# Exploring antibody mutations against an EthD domain-containing protein

Target, an EthD domain-containing protein from Actinomycetes: MPKGVLLVESRPSSPDRLDEFNKWYEEVHIPEVLALEGFVSARRLRPLDGDGPIVTIYDVDGEDLGAVASGLSSAARNGAFTWSDSMQMDPPPAMRFLEETPER

Starting antibody Fv, numbered sequentially along each chain: VH: QVELVQSGAEVKKPGESLKISCKGSGYGASNLLIGWVRQAPGKGLEWMGIIVLKNSITRYSPSFQGQVTISADKSISTAYLQWSSLKASDTAMYYCATLSYDTLGLDYWGQGTLVTVSS VL: DIALTQPASVSGSPGQSITISCTGTSSDIGGYTPVSWYQQHPGKAPKLMIYDASKRPSGVSNRFSGSKSGNTASLTISGLQAEDEADYYCSSVEGILSPGVFGGGTKLTVL

Here is the predicted structure of the unmutated complex.
């Protein structure tokens, strides 16, 4: 099966809401994303030096990674996700779908 | 098409345990989201909880948190609803249904399992 | 504890149109909260008739339509037929892993 990742960079809406943001992201948002077809697992990373966004990496797989990506967009449009105002939306999180490169 | 088949009717006494099942079949059955819905005799529908078959992530309605256990066996595309100690007030029809991202509604319904608990 | 309020009963004659209301708070119905409607005949499992407030699943007659305004969702059945006599429930969910709530149900009688 084709494999890839969804890389997400997100920030709390303010520094004093970081714990609320992380709790919501881990306990509410990630479970809702992992229920989607093609989403396998998730891990969260913070910058070593403390500056910059929190990174969430979802492992994805599926016969058509484009369909996996479209499924995420459709779910968001349909209201499937429970949002929190503890996440900065201006600017919104940066997202990239990436596919695993062939081994040489 | 998804099809949900539930286990048969049950007649129990208060204090007994019970586990009922909801088996999915068809394309995508191992990736289903299954909701459980209760309907007491002559009453309306009540959401009980939701389970994701592929990873067993489970969420309960507040009034059912701690009252029942929802579980799954993804290898046979089956969700379960379980009581450790039945009460007479658990007498009801229990439905399972699929929840989809496309509709955010309960698309396909099982036939229901009637549970009767009498002293 | 969130509740969706529906009338206990409605009635109409064959060929007429009727509307069933479902009223909640802004967190139940308003904003981007999806609303669905279910039909249940006696002794049968419910059937999804309307989702996302106004959309019909494949196989559901276009006599059934839905709308939402403010904190009230509405199910409209046009061209009433005897087979429409059933109980009707609204429901809402806040997200895919948030078990929803049902309205109390409305008995439709076709006279």
């Amino acid at each position: 099966m084709p494999k890839g990742v969804l890389l997400v960079e997100s920030r709390p809406s303010s520094p004093d809401r970081l714990d609320e943001f992380n709790k919501w992201y881990e306990e509410v948002h990630i479970p809702e994303v992992l229920a989607l077809e093609g989403f396998v697992s998730a891990r969260r990373l913070r910058p070593l030096d403390g500056d910059g966004p929190i990174v969430t990496i979802y492992d994805v797989d599926g016969e058509d990674l484009g369909a996996v990506a479209s499924g995420l967009s459709s779910a968001a449009r349909n209201g499937a996700f429970t949002w929190s105002d503890s996440m900065q939306m201006d600017p919104p999180p940066a997202m990239r779908f990436l596919e695993e490169t062939p081994e040489r | 098409q998804v099809e949900l088949v539930q286990s048969g009717a049950e007649v129990k006494k208060p204090g007994e345990s019970l586990k009922i099942s909801c088996k999915g079949s068809g394309y995508g059955a191992s990736n289903l989201l299954i909701g459980w819905v209760r309907q007491a005799p002559g009453k309306g529908l009540e959401w009980m909880g939701i389970i994701v078959l592929k990873n067993s992530i489970t969420r309960y309605s507040p009034s059912f948190q701690g009252q029942v256990t929802i579980s799954a066996d993804k290898s046979i595309s089956t969700a379960y609803l379980q009581w450790s100690s039945l009460k007479a007030s658990d007498t009801a029809m229990y439905y399972c249904a699929t929840l989809s991202y496309d509709t955010l509604g309960l698309d396909y319904w099982g036939q229901g399992t009637l549970v009767t608990v009498s002293s | 504890d969130i509740a969706l309020t529906q009338p206990a009963s409605v009635s109409g004659s064959p060929g007429q149109s009727i509307t069933i209301s479902c009223t909640g708070t802004s967190s139940d119905i308003g904003g981007y909260t999806p609303v669905s409607w279910y039909q249940q005949h006696p002794g049968k499992a419910p059937k999804l008739m309307i989702y996302d407030a106004s959309k019909r699943p494949s196989g559901v007659s276009n006599r059934f339509s839905g709308s939402k305004s403010g904190n009230t969702a509405s199910l409209t059945i046009s061209g009433l037929q005897a087979e429409d006599e059933a109980d009707y429930y609204c429901s809402s969910v806040e997200g895919i892993l948030s078990p929803g709530v049902f309205g109390g149900g409305t008995k439709l009688t076709v006279l």

All structures and binding outcomes here are computed predictions, not measurements.

## Design 1

Does light-chain Leu97→Asn raise, lower or preserve predicted binding?

Prediction: It lowers it sharply.

Leu97, in CDR-L3, rests against target Pro31 and Glu32, both in a helix. With asparagine, the antibody cannot be placed reliably on the target. A polar amide is probably a poor substitute for leucine against the nonpolar proline ring. The starting design remains the parent sequence.

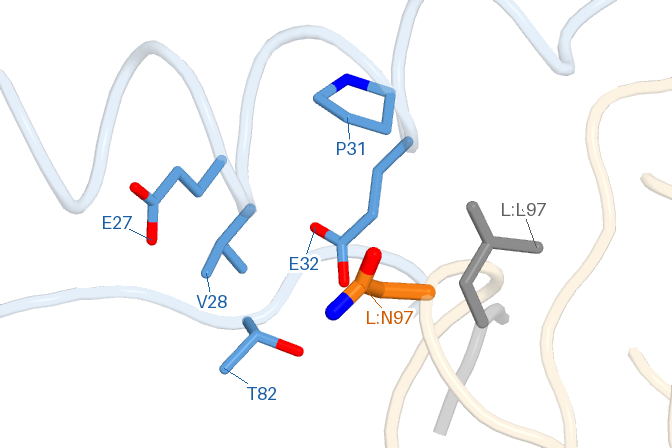
Light-chain Leu97→Asn, with the old side chain gray, the new one orange, and target residues including Pro31 and Glu32 blue. Dashes in these pictures mark polar contacts in a single prediction; the discussion ignores those that don't recur across predictions.

## Design 2

Which word fits the modelled binding of heavy-chain Ser100→Asn/Tyr101→Lys: stronger or weaker?

Prediction: Much weaker.

In CDR-H3, Ser100 has no lasting target contact. Tyr101 touches target Ala35, Leu36, Ala75 and Ala80, hydrogen-bonds to the Glu32 backbone, and bonds through its own backbone to Asn78. The variant yields no dependable complex. Lysine's charge may be unwelcome among those nonpolar residues, though the mutations cannot be judged separately. Neither is kept.

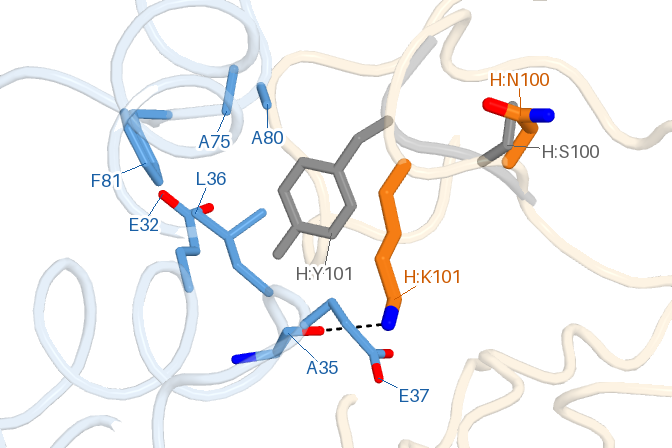
Heavy-chain Ser100→Asn/Tyr101→Lys near target Glu32, Ala35, Leu36, Ala75 and Ala80.

## Design 3

Is heavy-chain Leu104→Asp expected to bind the target worse?

Prediction: Yes, far worse.

Leu104, in CDR-H3, lies against Gly79 and Ala80 in a target loop. Aspartate leaves the binding mode uncertain, plausibly because this patch offers no positive charge to compensate for burying a carboxylate. Leucine stays.

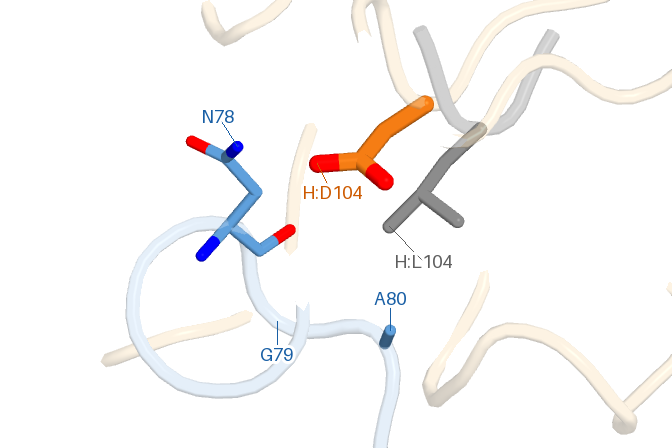
Heavy-chain Leu104→Asp beside target Asn78, Gly79 and Ala80.

## Design 4

Does heavy-chain Leu104→Pro/light-chain Gly95→Gln push predicted affinity up or down?

Prediction: Down, by a lot.

Proline replaces the leucine that meets target Gly79 and Ala80, while Gly95, in CDR-L3, only grazes target Glu32, Gly79, Ala80 and Thr82. No convincing complex emerges. Proline might distort its loop, or glutamine might crowd the interface. Both are discarded.

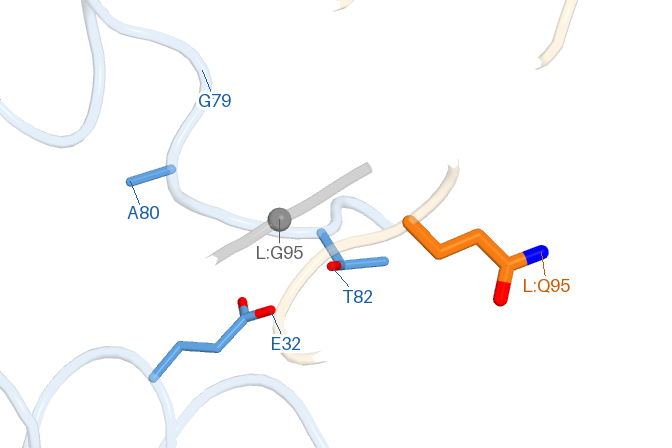
Light-chain Gly95→Gln overlaid on the parent pose, with target Glu32, Gly79, Ala80 and Thr82.

## Design 5

Is computed binding raised, lowered or preserved by heavy-chain Arg59→Thr/Leu104→Glu?

Prediction: Greatly lowered.

Arg59, in CDR-H2, hydrogen-bonds to the backbone of target Glu27. The variant has no trustworthy placement. Threonine may be too short for that bond, and glutamate would bring a charge toward target Gly79 and Ala80; either could be responsible. The parent sequence stands.

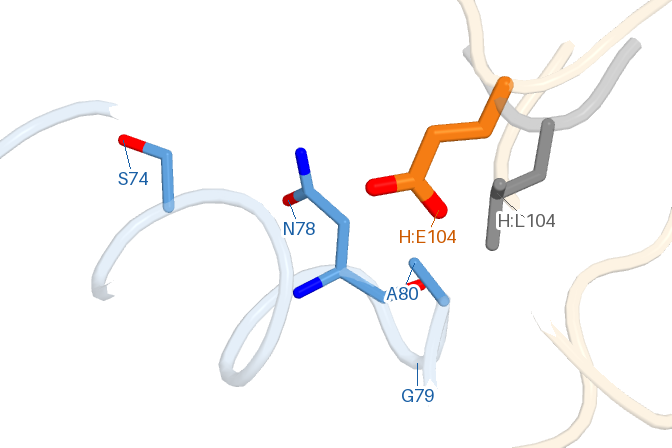
Heavy-chain Leu104→Glu overlaid on the parent pose, with target Ser74, Asn78, Gly79 and Ala80.

## Design 6

Stronger or weaker: what binding would you predict for heavy-chain Arg59→Glu?

Prediction: Far weaker.

Glutamate's carboxylate cannot donate arginine's hydrogen bond to the target Glu27 backbone, and it may also repel that acidic residue. The model settles on no clear arrangement, and arginine is retained.

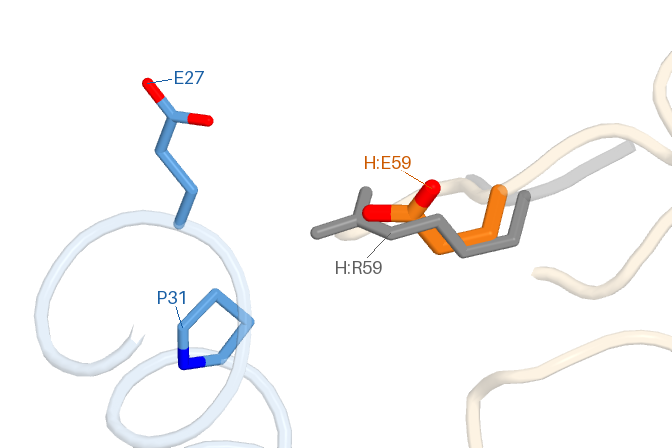
Heavy-chain Arg59→Glu near target Glu27 and Pro31.

## Design 7

Will heavy-chain Arg59→Leu bind worse in the model?

Prediction: Yes, much worse.

Leucine is uncharged, yet the complex is again poorly defined, so repulsion alone cannot explain the losses here. All three replacements lack arginine's long, positive, hydrogen-bond-donating side chain, which suggests that reaching target Glu27 matters. The mutation is dropped.

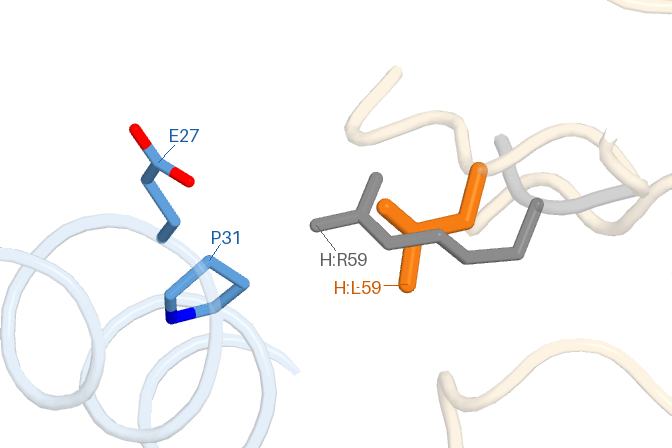
Heavy-chain Arg59→Leu near target Glu27 and Pro31.

## Design 8

In your view, does light-chain Gly95→Leu move modelled affinity up or down?

Prediction: Steeply down.

Glycine only brushes target Glu32, Gly79, Ala80 and Thr82, but leucine leaves no credible bound structure. There may be no room for a large side chain, or the loop may need glycine's backbone freedom. Glycine stays.

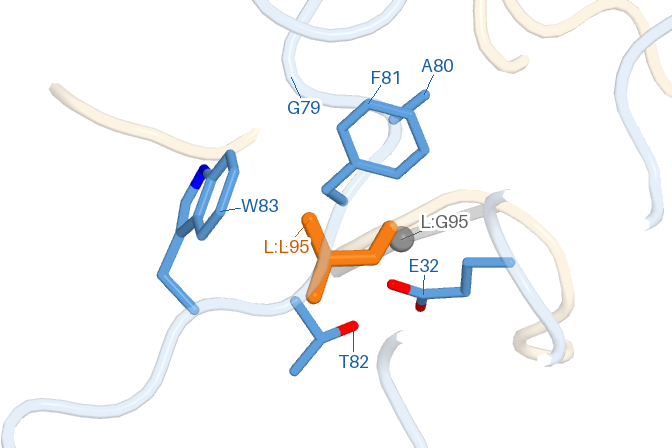
Light-chain Gly95→Leu overlaid on the parent pose, with target Glu32 and Gly79 through Trp83.

## Design 9

Would light-chain Pro34→Gln/Leu97→Arg raise, lower or preserve expected binding?

Prediction: Lower it substantially.

Pro34, in CDR-L1, has only a glancing contact with target Asn78, whereas Leu97 leans on target Pro31 and Glu32. The variant's position is unresolved. Long, charged arginine may fit poorly despite the nearby glutamate, but glutamine could also contribute. Neither is carried forward.

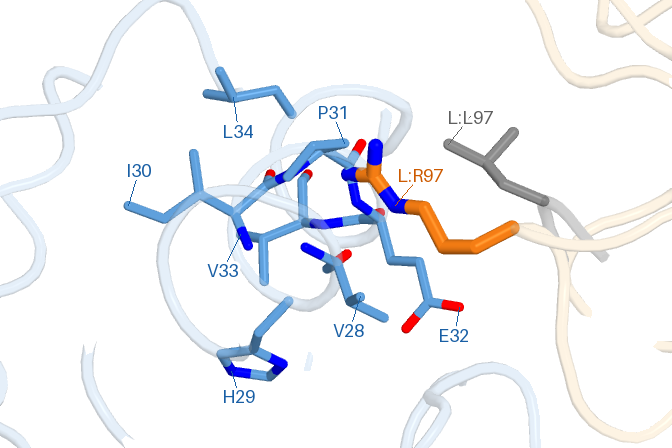
Light-chain Leu97→Arg overlaid on the parent pose, with target Val28 through Leu34.

## Design 10

Is predicted binding stronger or weaker with heavy-chain Leu104→Gly/Asp107→Gln?

Prediction: Weaker, by a wide margin.

Glycine removes the side chain that covers target Gly79 and Ala80, and no reliable complex forms in the model. Lost packing is a likely cause, although Asp107, which makes no consistent target contact, might help shape CDR-H3. The parent sequence is unchanged.

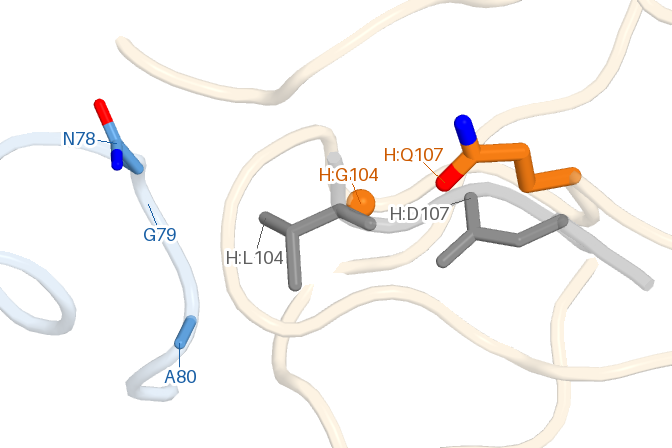
Heavy-chain Leu104→Gly/Asp107→Gln with target Asn78, Gly79 and Ala80.

## Design 11

Is heavy-chain Tyr101→Pro/light-chain Pro34→Lys predicted to bind worse?

Prediction: No, far better.

Pro101 gives up tyrosine's hydrogen bonds and keeps only the contact with target Leu36. Lys34 lies against target Gly79, where the old proline merely skimmed Asn78. Elsewhere, heavy-chain Asn31 now meets target Glu37, heavy-chain Asn55 hydrogen-bonds to the target Leu34 backbone, and light-chain Leu97 reaches target Ala35.

A compact, rigid proline may let neighbouring loops settle closer, while lysine may supply reach. Neither mutation can be credited alone, and both enter the parent sequence.

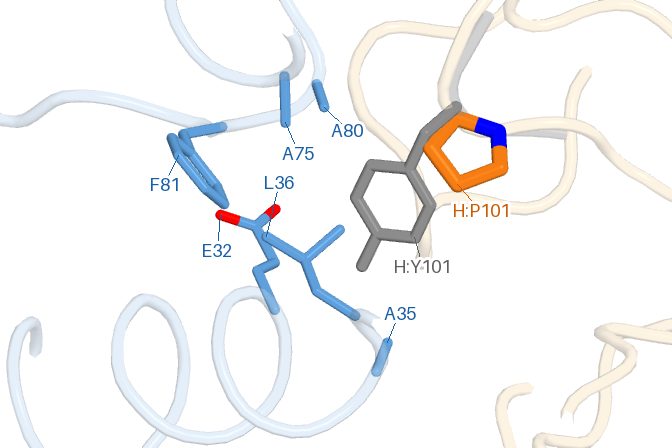
Heavy-chain Tyr101→Pro among target Glu32, Ala35, Leu36, Ala75 and Ala80.

## Design 12

Which way does light-chain Gly95→Met/Leu97→Met push computed affinity, up or down?

Prediction: A long way down.

In the parent sequence, Gly95 lightly contacts target Glu32 and the loop around Ala80, and Leu97 covers target Pro31, Glu32 and Ala35. The variant cannot be positioned with confidence. Crowding at position 95 would agree with design 8, though methionine at 97 may also cost something. Both are set aside.

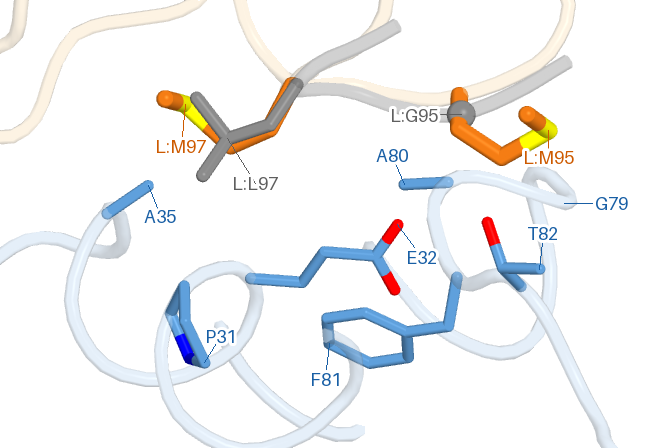
Light-chain Gly95→Met/Leu97→Met near target Pro31, Glu32, Ala35, Ala80 and Thr82.

## Design 13

Does light-chain Glu94→Lys raise, lower or preserve modelled binding?

Prediction: It raises it.

Glu94, in CDR-L3, scarcely reaches target Gly79, Phe81 and Thr82. Lys94 hydrogen-bonds through its backbone to target Thr82, and the light-chain Leu97 backbone gains a bond to target Glu32. Because both bonds use the antibody's backbone, the charge reversal may act indirectly, helping the loop settle beside an acidic helix. Lys94 joins the parent sequence.

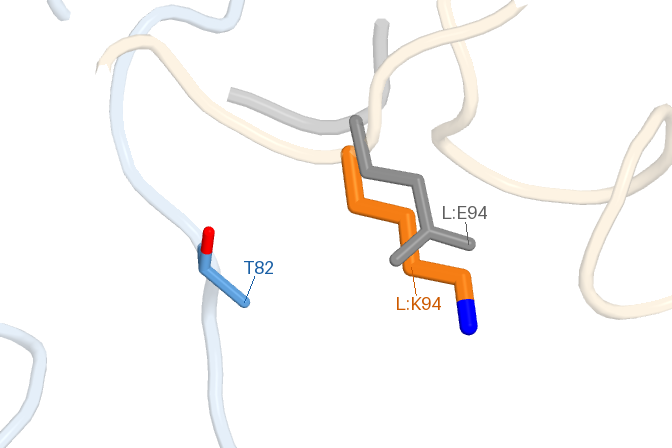
Light-chain Glu94→Lys beside target Thr82.

## Design 14

For light-chain Leu97→Phe, is expected binding stronger or weaker?

Prediction: Much weaker.

Leucine fits against target Pro31, Glu32 and Ala35, with its backbone bonded to Glu32. Phenylalanine gives no well-defined complex. It is also hydrophobic, so shape probably matters here: its broad, rigid ring may not fit against the helix. Leucine is retained.

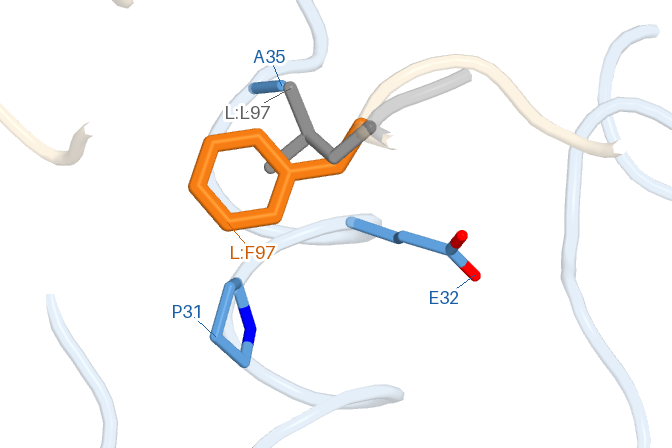
Light-chain Leu97→Phe near target Pro31, Glu32 and Ala35.

## Design 15

Should we expect heavy-chain Leu104→Val to bind worse?

Prediction: No, better.

Valine keeps the contact with target Ala80 and loses the one with Gly79, while the light-chain Ile96 backbone gains a hydrogen bond to target Glu32. Valine may preserve nonpolar packing, without an acid's charge or proline's backbone restriction, while its smaller size lets CDR-L3 adjust. It is kept.

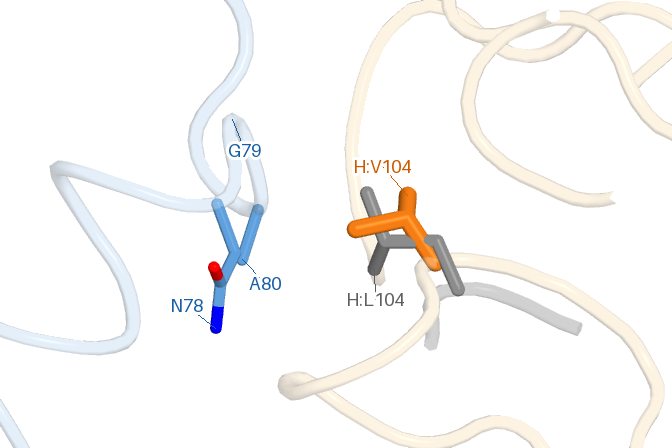
Heavy-chain Leu104→Val beside target Asn78, Gly79 and Ala80.

## What the predictions favor

Design 15 is the best overall, with predicted binding far better than the start. It carries heavy-chain Tyr101→Pro/Leu104→Val and light-chain Pro34→Lys/Glu94→Lys, and its interface is modelled with confidence.

Final sequence: VH: QVELVQSGAEVKKPGESLKISCKGSGYGASNLLIGWVRQAPGKGLEWMGIIVLKNSITRYSPSFQGQVTISADKSISTAYLQWSSLKASDTAMYYCATLSPDTVGLDYWGQGTLVTVSS VL: DIALTQPASVSGSPGQSITISCTGTSSDIGGYTKVSWYQQHPGKAPKLMIYDASKRPSGVSNRFSGSKSGNTASLTISGLQAEDEADYYCSSVKGILSPGVFGGGTKLTVL

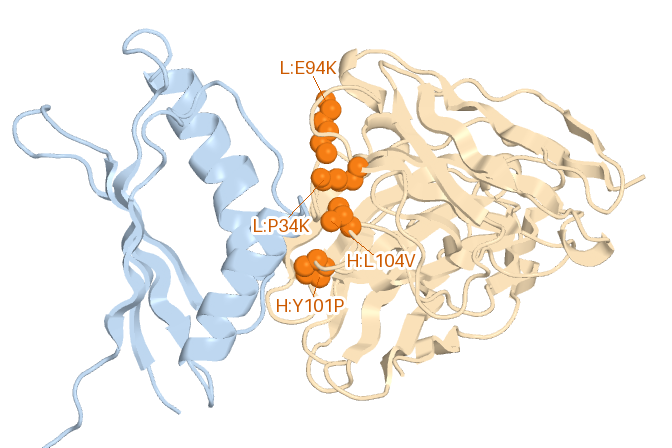
The final complex, with the target pale blue, the antibody pale orange, and side chains that differ from the start as orange spheres.

Along the target stretch from Glu27 to Phe39, the predictions favor nonpolar packing flanked by long hydrogen-bond donors. Heavy-chain Leu33 and Val52 meet target Ala35, Ile57 meets Pro31, and Pro101 meets Leu36. Heavy-chain Arg59 bonds to the target backbone at Glu27, as does Lys54 at Leu34, Leu36 and Phe39. Light-chain Ile96 and Leu97 rest on target Glu32 and bond to it through their backbones. Several of these positions are never mutated, so their preferences are inferred from contacts alone.

At the target loop from Gly79 to Trp83, the predictions favor a compact hydrophobic residue at heavy-chain 104, against Ala80. They also favor lysine at light-chain 94, and lysine at light-chain 34 paired with heavy-chain Pro101. Light-chain Ile96, Ser98 and Tyr32 engage target Ala80, Thr82 and Trp83, respectively.

The predictions argue against replacing heavy-chain Arg59, putting an acid at heavy-chain 104, adding bulk at light-chain Gly95, or exchanging light-chain Leu97 for a polar or aromatic residue.